Side-chain substitutions in a minibinder against a Pleosporales NAD(P)-binding protein

The target was an NAD(P)-binding protein from Pleosporales.

Target sequence: MVSFDPTRDIPPLSGKVILVTGGNIGLGKQCILEYARHDPACIYLAARSAGKAQAAINEIKQQLGASSSTPIKFLELELSSLDSVKNATEKLLEQEFRLDILMMNAGIMAAAPGLTENGYEMQFGVNYLGHALLFQLLCPLLEKTSQLPDADVRAIMVTSVGHQLAPKEGIPFDQLKTDCSKFGPFERYGSSKLAQILWVRHGATLHPNITFAAAHPGLVGGTGLGASATGTGGFANLLMAMSPLAATSLEKGARNQLWASVGKDVKSGEWYAPETCLGVMQVGVGSQSGASALAKDDALAKKLWQWAEERLQSYAISS

Starting minibinder: MGLSDFSPRERELLKKIFIIAENFINFLNYHGDYLDSEEDFEKYFDKMEKAFDDFLDKYFEDR

Backbone model:
């Protein structure tokens, strides 16, 4: 078991460049705050809305006070649009000559079936495929960075124990260009989160100079549920009953993904969940803790990677 | 009441219920990026509550 305190245990990040998706709220915003305390050269806050991003940047700067002058830059990114992913990547590549931490934190949980701009099932498209393209386009920069003497390049997918909700076939490849309405929304969510774990697993075999990790934040609570829940049905009652169990702050909830992004003991290709022992949250708990059999399937992981490469190659950036 | 008092099927259901609720609670902590400002949070919550009810109904229909 590993105790991790972001203030004490994140190393100096001088000269390093960081990209966080979904950085305007929640765990992504918390990660940016914690990174900024360690003096990186720049942090990119990737999000859909310039207004919400600027509000988050202002809040982070206020919390830091005079203790950090780290630039935090907005990068417009809509993960349901592969063209938006390409455009965001092009903008980053024009501005930066290194990228040390790619924190793929953004995600959705959608109740209704839907299609991305590109005709993929919505949860798969946003949670997995948009991030897969983002990495693929940034990969030359990440590899170049890994050759620098101070480099410790990390590609992190924020995943979920929810991958266990995936259908029995795991990834319904022949259905991904549909809204997958024959599956329930939790099965679609589960498939998208399983795809992230499989991607990390296979990516690690292809890129030995990059540390890949999948990180589940655990149960994170205490900020929006009670104020936002207006229903009186059984689901609302379940969520209210679970709220005391979700007493973990955003600061504590961000620890596992932060540890995965900087920790010395992170093994590339692994899935990490936090564990609470005697009321103390531990990070980096065993690579196979809570992972489904499908999440460990090397053949499925390879198939998914190849499936995505084939469909994403038309978005390559011309040099 | 301990988990040994439930059948394997009931234990699997309870596990899935906890996972769904955990992931919904976690999503609410970063919902602003992907909840369009034009849609009411209440409409999103109602859709998710219906999805949960449908999940439960399917479980009991498959008994």
């Amino acid at each position: 078991m590993v105790s991790f305190d972001p203030t004490r245990d994140i190393p100096p990040l001088s000269g390093k460049v960081i990209l966080v998706t979904g950085g305007n709220i929640g765990l992504g915003k918390q990660c940016i705050l914690e990174y900024a305390r360690h003096d990186p050269a720049c942090i990119y806050l990737a999000a859909r809305s310039a207004g919400k991003a600027q509000a988050a940047i202002n809040e982070i700067k206020q919390q830091l006070g005079a203790s950090s002058s780290t630039p935090i830059k907005f990068l417009e990114l809509e993960l349901s649009s592969l063209d938006s992913v390409k455009n965001a990547t092009e903008k980053l590549l024009e501005q930066e000559f290194r990228l040390d931490i790619l924190m793929m934190n953004a995600g959705i949980m959608a109740a209704a079936p839907g299609l991305t701009e590109n005709g993929y099932e919505m949860q798969f498209g946003v949670n997995y495929l948009g991030h897969a393209l983002l990495f693929q386009l940034l990969c030359p920069l990440l590899e170049k960075t890994s050759q620098l003497p101070d480099a410790d390049v990390r590609a992190i997918m924020v995943t979920s124990v929810g991958h266990q909700l995936a259908p029995k076939e795991g990834i319904p490849f022949d259905q991904l260009k549909t809204d997958c309405s024959k599956f329930g929304p939790f099965e679609r969510y589960g498939s998208s989160k399983l795809a992230q774990i499989l991607w990390v697993r296979h990516g690690a075999t292809l890129h030995p100079n990059i540390t890949f990790a999948a990180a589940h934040p655990g149960l994170v609570g205490g900020t929006g549920l009670g104020a936002s829940a207006t229903g009186t049905g059984g689901f609302a009652n379940l969520l209210m009953a679970m709220s005391p169990l979700a007493a973990t702050s955003l600061e504590k909830g961000a620890r596992n993904q932060l540890w995965a992004s900087v920790g010395k003991d992170v093994k590339s290709g692994e899935w990490y969940a936090p564990e609470t022992c005697l009321g103390v949250m531990q990070v980096g708990v065993g690579s196979q803790s809570g992972a489904s059999a499908l999440a460990k399937d090397d053949a499925l992981a390879k198939k998914l990677w190849q499936w995505a490469e084939e469909r994403l190659q038309s978005y390559a950036i011309s040099s | 009441m301990g988990l040994s008092d439930f059948s394997p099927r009931e234990r699997e259901l309870l596990k899935k219920i906890f996972i769904i609720a955990e992931n919904f609670i976690n999503f609410l902590n970063y919902h602003g990026d992907y909840l369009d400002s034009e849609e009411d949070f209440e409409k999103y919550f109602d859709k998710m509550e219906k999805a949960f009810d449908d999940f439960l109904d399917k479980y009991f229909e498959d008994r």

All structures and effects on binding were computed from a predicted model of the interface, not measured.

The first trial combined I20V, N26P, D33L and F45I, which were predicted to be severely damaging. In the parent (the best design so far), Ile20 touched target Leu165 and Phe186, Asp33 met target Asn24 and Arg48, and Phe45 lay against target Ala236 and Leu239. Binder Asn26 hydrogen-bonded to the target backbone, which proline's side chain cannot do, and proline may also have distorted the first helix. The variant could not be placed reliably, so the cause remained uncertain.

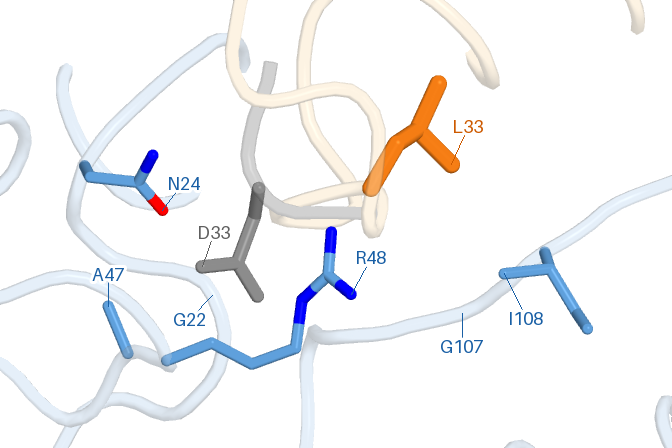
D33L near target Asn24 and Arg48, with the old side chain gray, the new one orange and target residues blue. In every panel, a dashed line is a polar contact in that particular model; the text goes by what most predictions agree on, which may be fewer bonds.

F45I with F52I underperformed badly in silico. Both phenylalanines belonged to the binder's second helix and covered a hydrophobic target helix, with Phe52 against target Phe235 and Leu238. No dependable complex emerged, perhaps because isoleucines could not replace those broad rings.

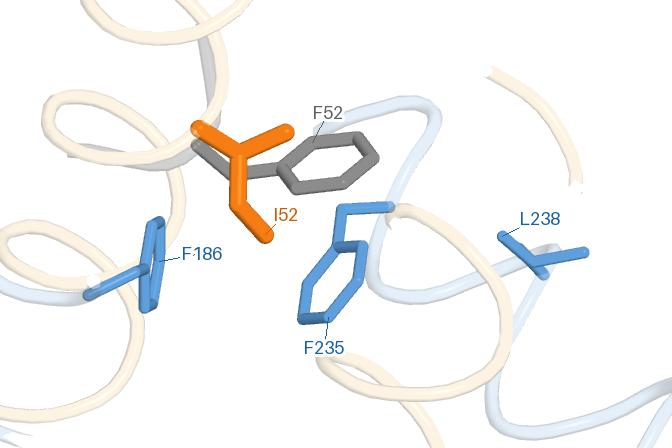
F52I beside target Phe186, Phe235 and Leu238.

The third trial, N29Y with F52E, was predicted to be highly damaging. Binder Asn29 had hydrogen-bonded to target Thr223 and the Val220 backbone. The new contacts could not be established, but tyrosine may have crowded that loop, while glutamate would have brought charge to a nonpolar patch.

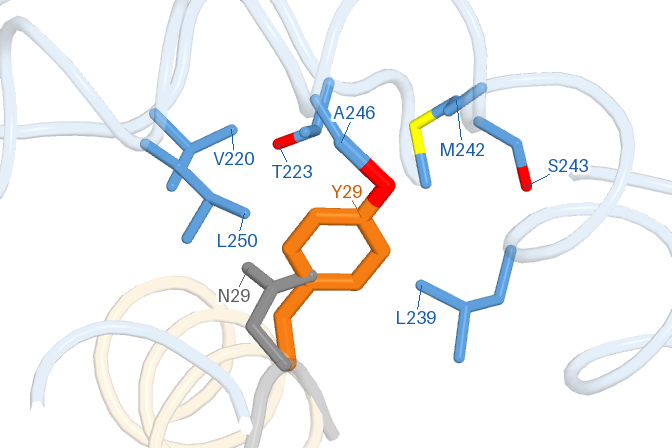
N29Y near target Val220 and Thr223.

N23Y and Y30N together underperformed in silico. In the first helix, Tyr23 still touched target Met109 and Tyr189 but lacked the asparagine's hydrogen bonds to target Ser160 and Tyr189. Binder Asn30 gained a bond to the backbone of target Leu27, apparently too little to compensate.

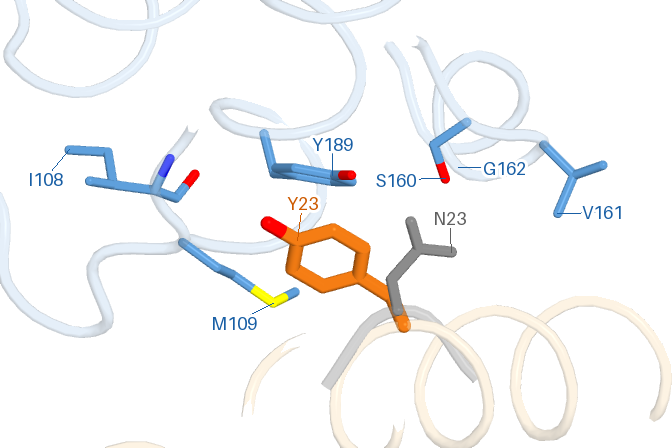
N23Y among target Met109, Ser160 and Tyr189.

Next came K15R and K47E, a pair predicted to be advantageous, and this variant became the parent. Arg15 kept the lysine's hydrogen bond to target Gln164, and binder position 47 stayed at the fringe of the interface. These contacts did not explain the gain, although binder loop residues Asp33 and Tyr34 acquired hydrogen bonds to target Asn24 and Glu78, respectively.

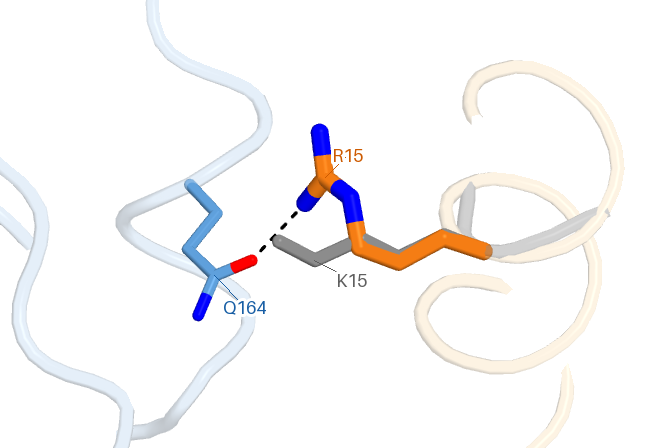
K15R beside target Gln164.

E22L with F41N was predicted to be damaging. Leu22 lay against target Leu219 and Met242 but could not reproduce the glutamate's hydrogen bonds to target His216 and the Leu219 backbone. In the second helix, Asn41 lost the phenylalanine's contact with target Ser228. Either loss could have mattered.

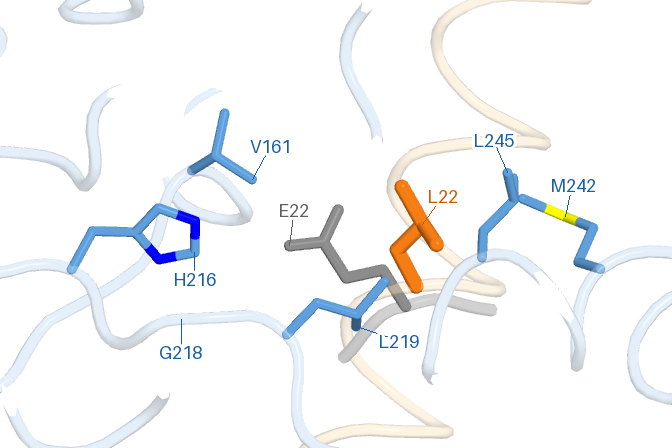
E22L near target His216, Leu219 and Met242.

A variant carrying F18L, Y34E, L35D and A51W underperformed by a wide margin in silico. The parent's Phe18 had touched target Met242, and its Tyr34 had rested on target Arg48, Ile108 and Val126. Losing those rings, acidifying the binder loop or pushing tryptophan toward target Pro185 and Phe186 might each have hurt, but the modelled complex was too uncertain to tell.

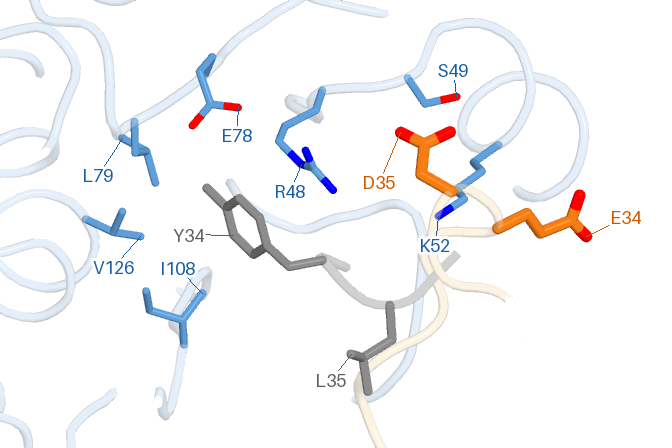
Y34E and L35D, laid onto the parent's pose, near target Arg48, Lys52, Glu78 and Ile108.

The eighth trial paired A21V with F45L and was predicted to be damaging. Val21 added target Leu239 to the alanine's contacts with target Leu238 and Met242. Leu45, however, only grazed the target, suggesting that extra bulk on the first helix could not make up for a lost ring on the second.

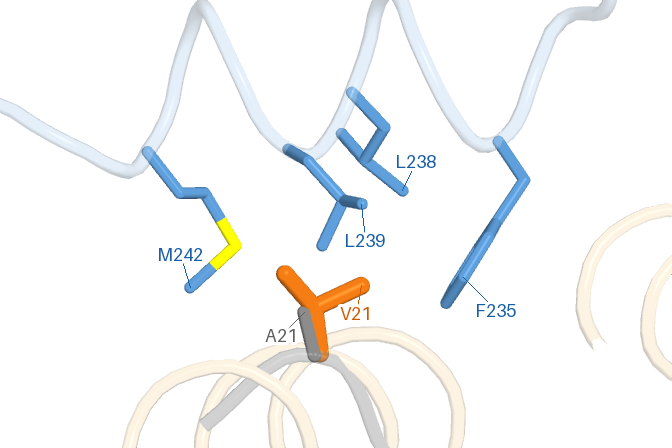
A21V facing target Leu238, Leu239 and Met242.

I19V, E22Q, N29V and F52R together were predicted to be severely damaging. They shortened the side chain facing target Val161 and Leu165, neutralized the partner of target His216, removed a polar group near target Val220 and put charge by target Phe235 and Leu238. Without a trustworthy structure, no single change could be blamed.

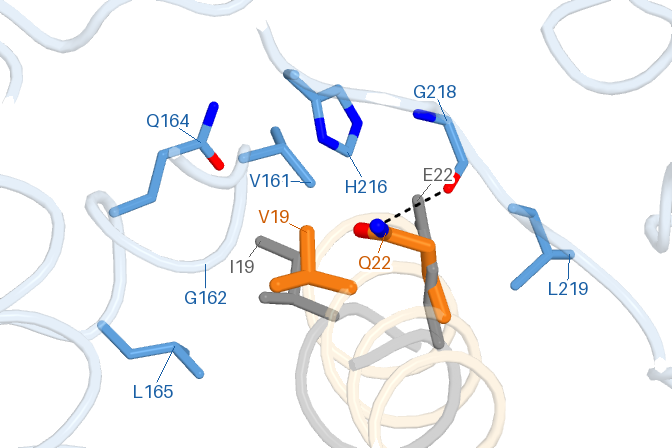
E22Q and I19V near target Val161, Leu165, His216 and Leu219.

With K16L, N29F, D36Q and M48F, the binder underperformed in silico. Phe29 spread along the target loop around Gly222, and Phe48 added target Ala110 to the methionine's contacts. Against that, Gln36 gave up a salt bridge to target Lys52, and Leu16 scarcely reached target Leu165. Broader nonpolar contact apparently did not offset these losses.

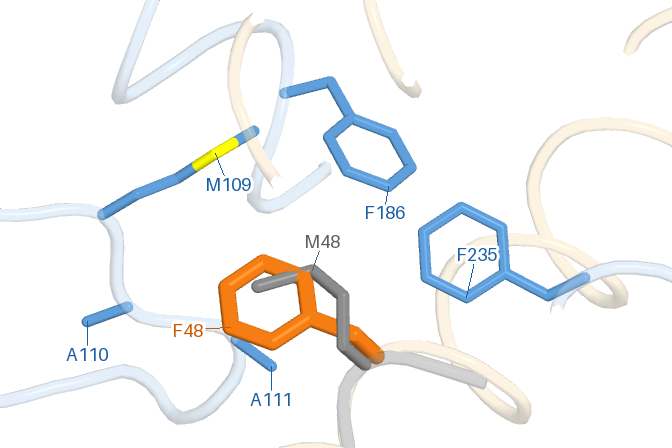
M48F among target Met109, Ala110, Ala111, Phe186 and Phe235.

R15Y with M48I was predicted to be damaging. Tyr15 preserved the hydrogen bond to target Gln164, whereas Ile48 lost contact with target Met109 and Phe186. The shorter, branched isoleucine probably lacked methionine's reach.

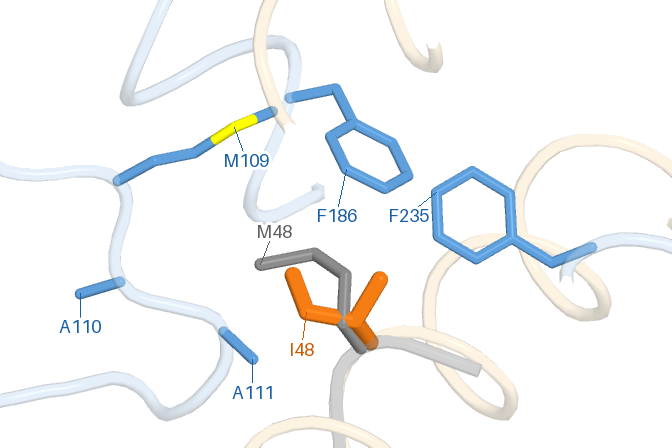
M48I near target Met109, Ala111, Phe186 and Phe235.

The twelfth trial, A21M with N29K, underperformed in silico. Met21 reached target Phe235 and Leu239, and Lys29 bonded to the backbone of target Gly221, so the local contacts offered no clear explanation. The cost may have arisen in the binder loop, where Asp33 and Tyr34 lost hydrogen bonds to target Arg48 and Glu78.

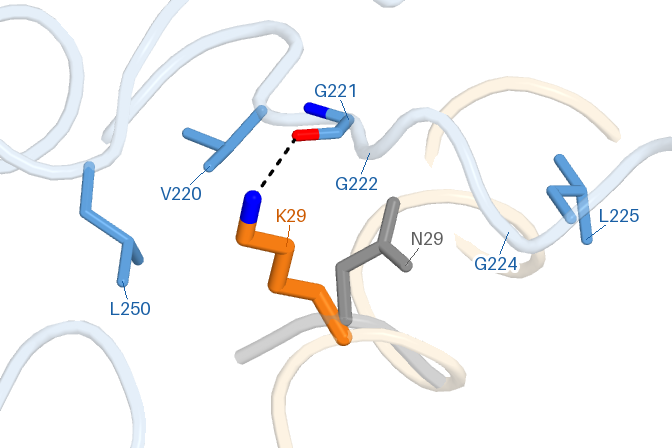
N29K beside target Gly221 and Leu250.

N23S with Y30N outperformed the parent in silico and replaced it. Ser23 stayed against target Met109 and Tyr189, though without the asparagine's hydrogen bonds. Asn30 traded the tyrosine's bonds to the target backbone at Gly221 and Gly222 for one at Leu27. Y30N had also accompanied N23Y, on an earlier parent, so tyrosine's bulk at position 23 now seemed a likelier problem in that trial than the missing bonds.

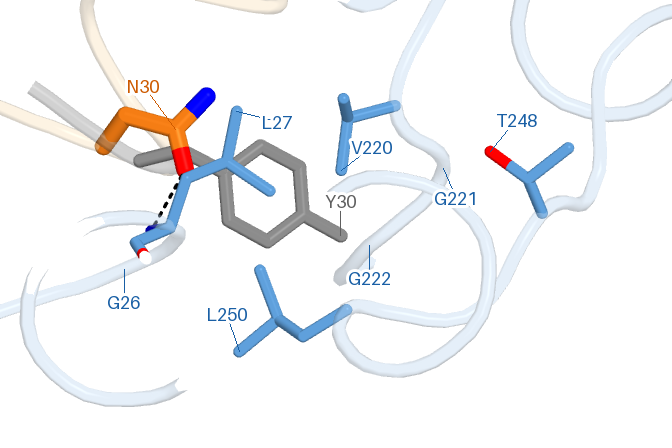
Y30N near target Leu27, Gly221 and Gly222.

F24W and Y34F were predicted to be tolerated, with essentially no change, and were not kept. Trp24 still met target Phe235 and Leu239, and Phe34 still met target Arg48 and Ile108, consistent with one aromatic ring standing in for another.

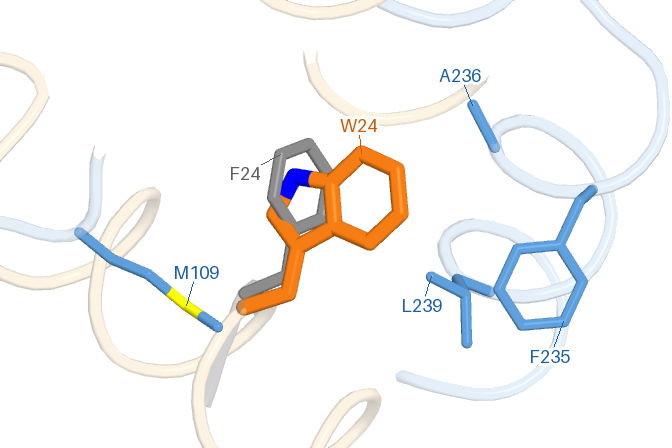
F24W against target Phe235 and Leu239.

The combination of N29T, Y34L, F45Y and M48H was predicted to be advantageous and became the parent. Thr29 retained a hydrogen bond to the backbone of target Val220, while Leu34 kept contact with target Arg48 but not Ile108. Tyr45 and His48 both stayed against target Phe235 and gained bonds to the target backbone, at Ala236 and Ala111 respectively. Rings bearing polar groups plausibly suited these nonpolar surfaces with exposed backbone, though no substitution was tested alone.

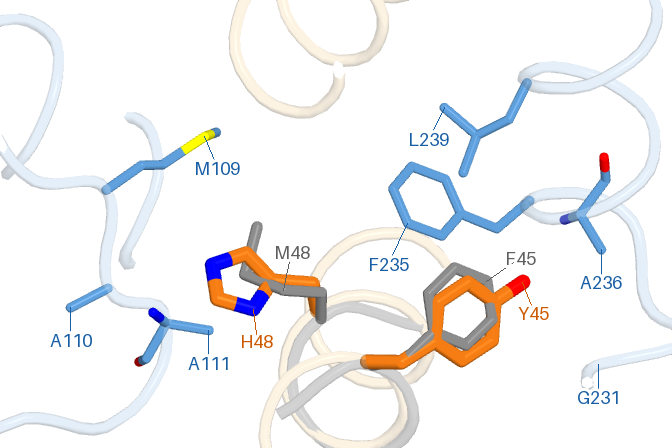
M48H and F45Y near target Ala111, Phe235 and Ala236.

I17S with E42Q was predicted to be tolerated but about neutral, leaving the parent in place. Ser17 largely withdrew from target Leu238, which binder Phe18 now touched, perhaps in compensation. Binder position 42 made no lasting contact in either form.

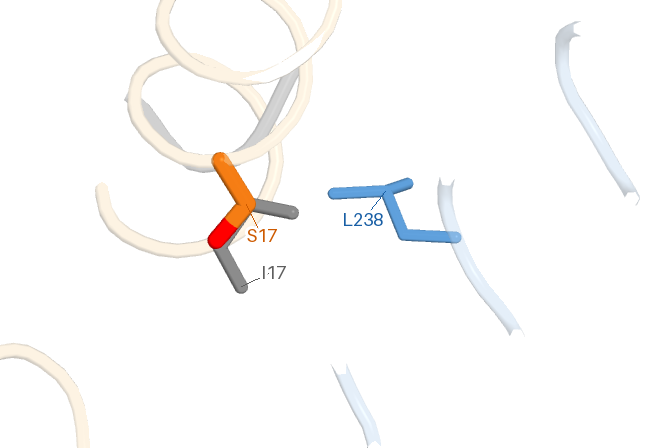
I17S beside target Leu238.

The best design came from the fifteenth trial and far outperformed the start in silico. It carried K15R, N23S, N29T, Y30N, Y34L, F45Y, K47E and M48H.

Final minibinder: MGLSDFSPRERELLRKIFIIAESFINFLTNHGDLLDSEEDFEKYYDEHEKAFDDFLDKYFEDR

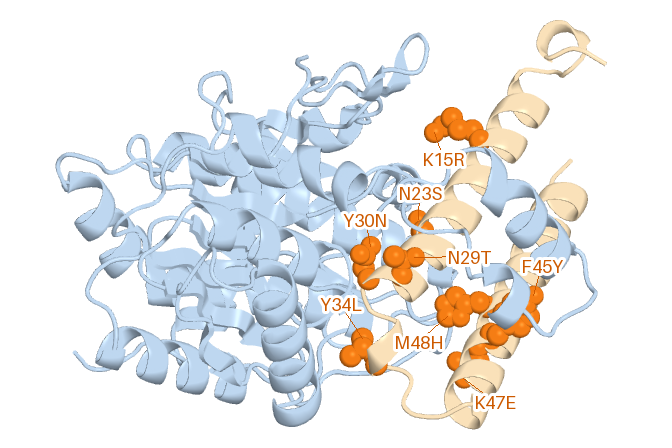
The final complex, with the target pale blue, the binder pale orange and side chains that differ from the start as orange spheres.

For this target, the predictions favored a first helix with nonpolar Ile19, Ile20, Ala21, Phe24, Ile25 and Phe27 covering the surfaces around target Leu165, Leu239 and Met109. Between them, they favored a small residue at 23, glutamate at 22 for target His216, and compact polar side chains at 26, 29 and 30 that bonded to the target backbone. Binder Arg15 and Asp36 supplied partners for target Gln164 and Lys52, while position 34 accommodated an aromatic residue or leucine. On the second helix, the preferred design surrounded target Phe235 with rings: Tyr45 and His48, which also hydrogen-bonded, and Phe52.

The predictions disfavored variants with proline at binder position 26, larger residues at 21 or 23, bulky or nonpolar ones at 29, branched aliphatic ones at 45 or 48, or any tested replacement of Glu22 or Phe52. Because substitutions always came in groups, each of these preferences remained an inference.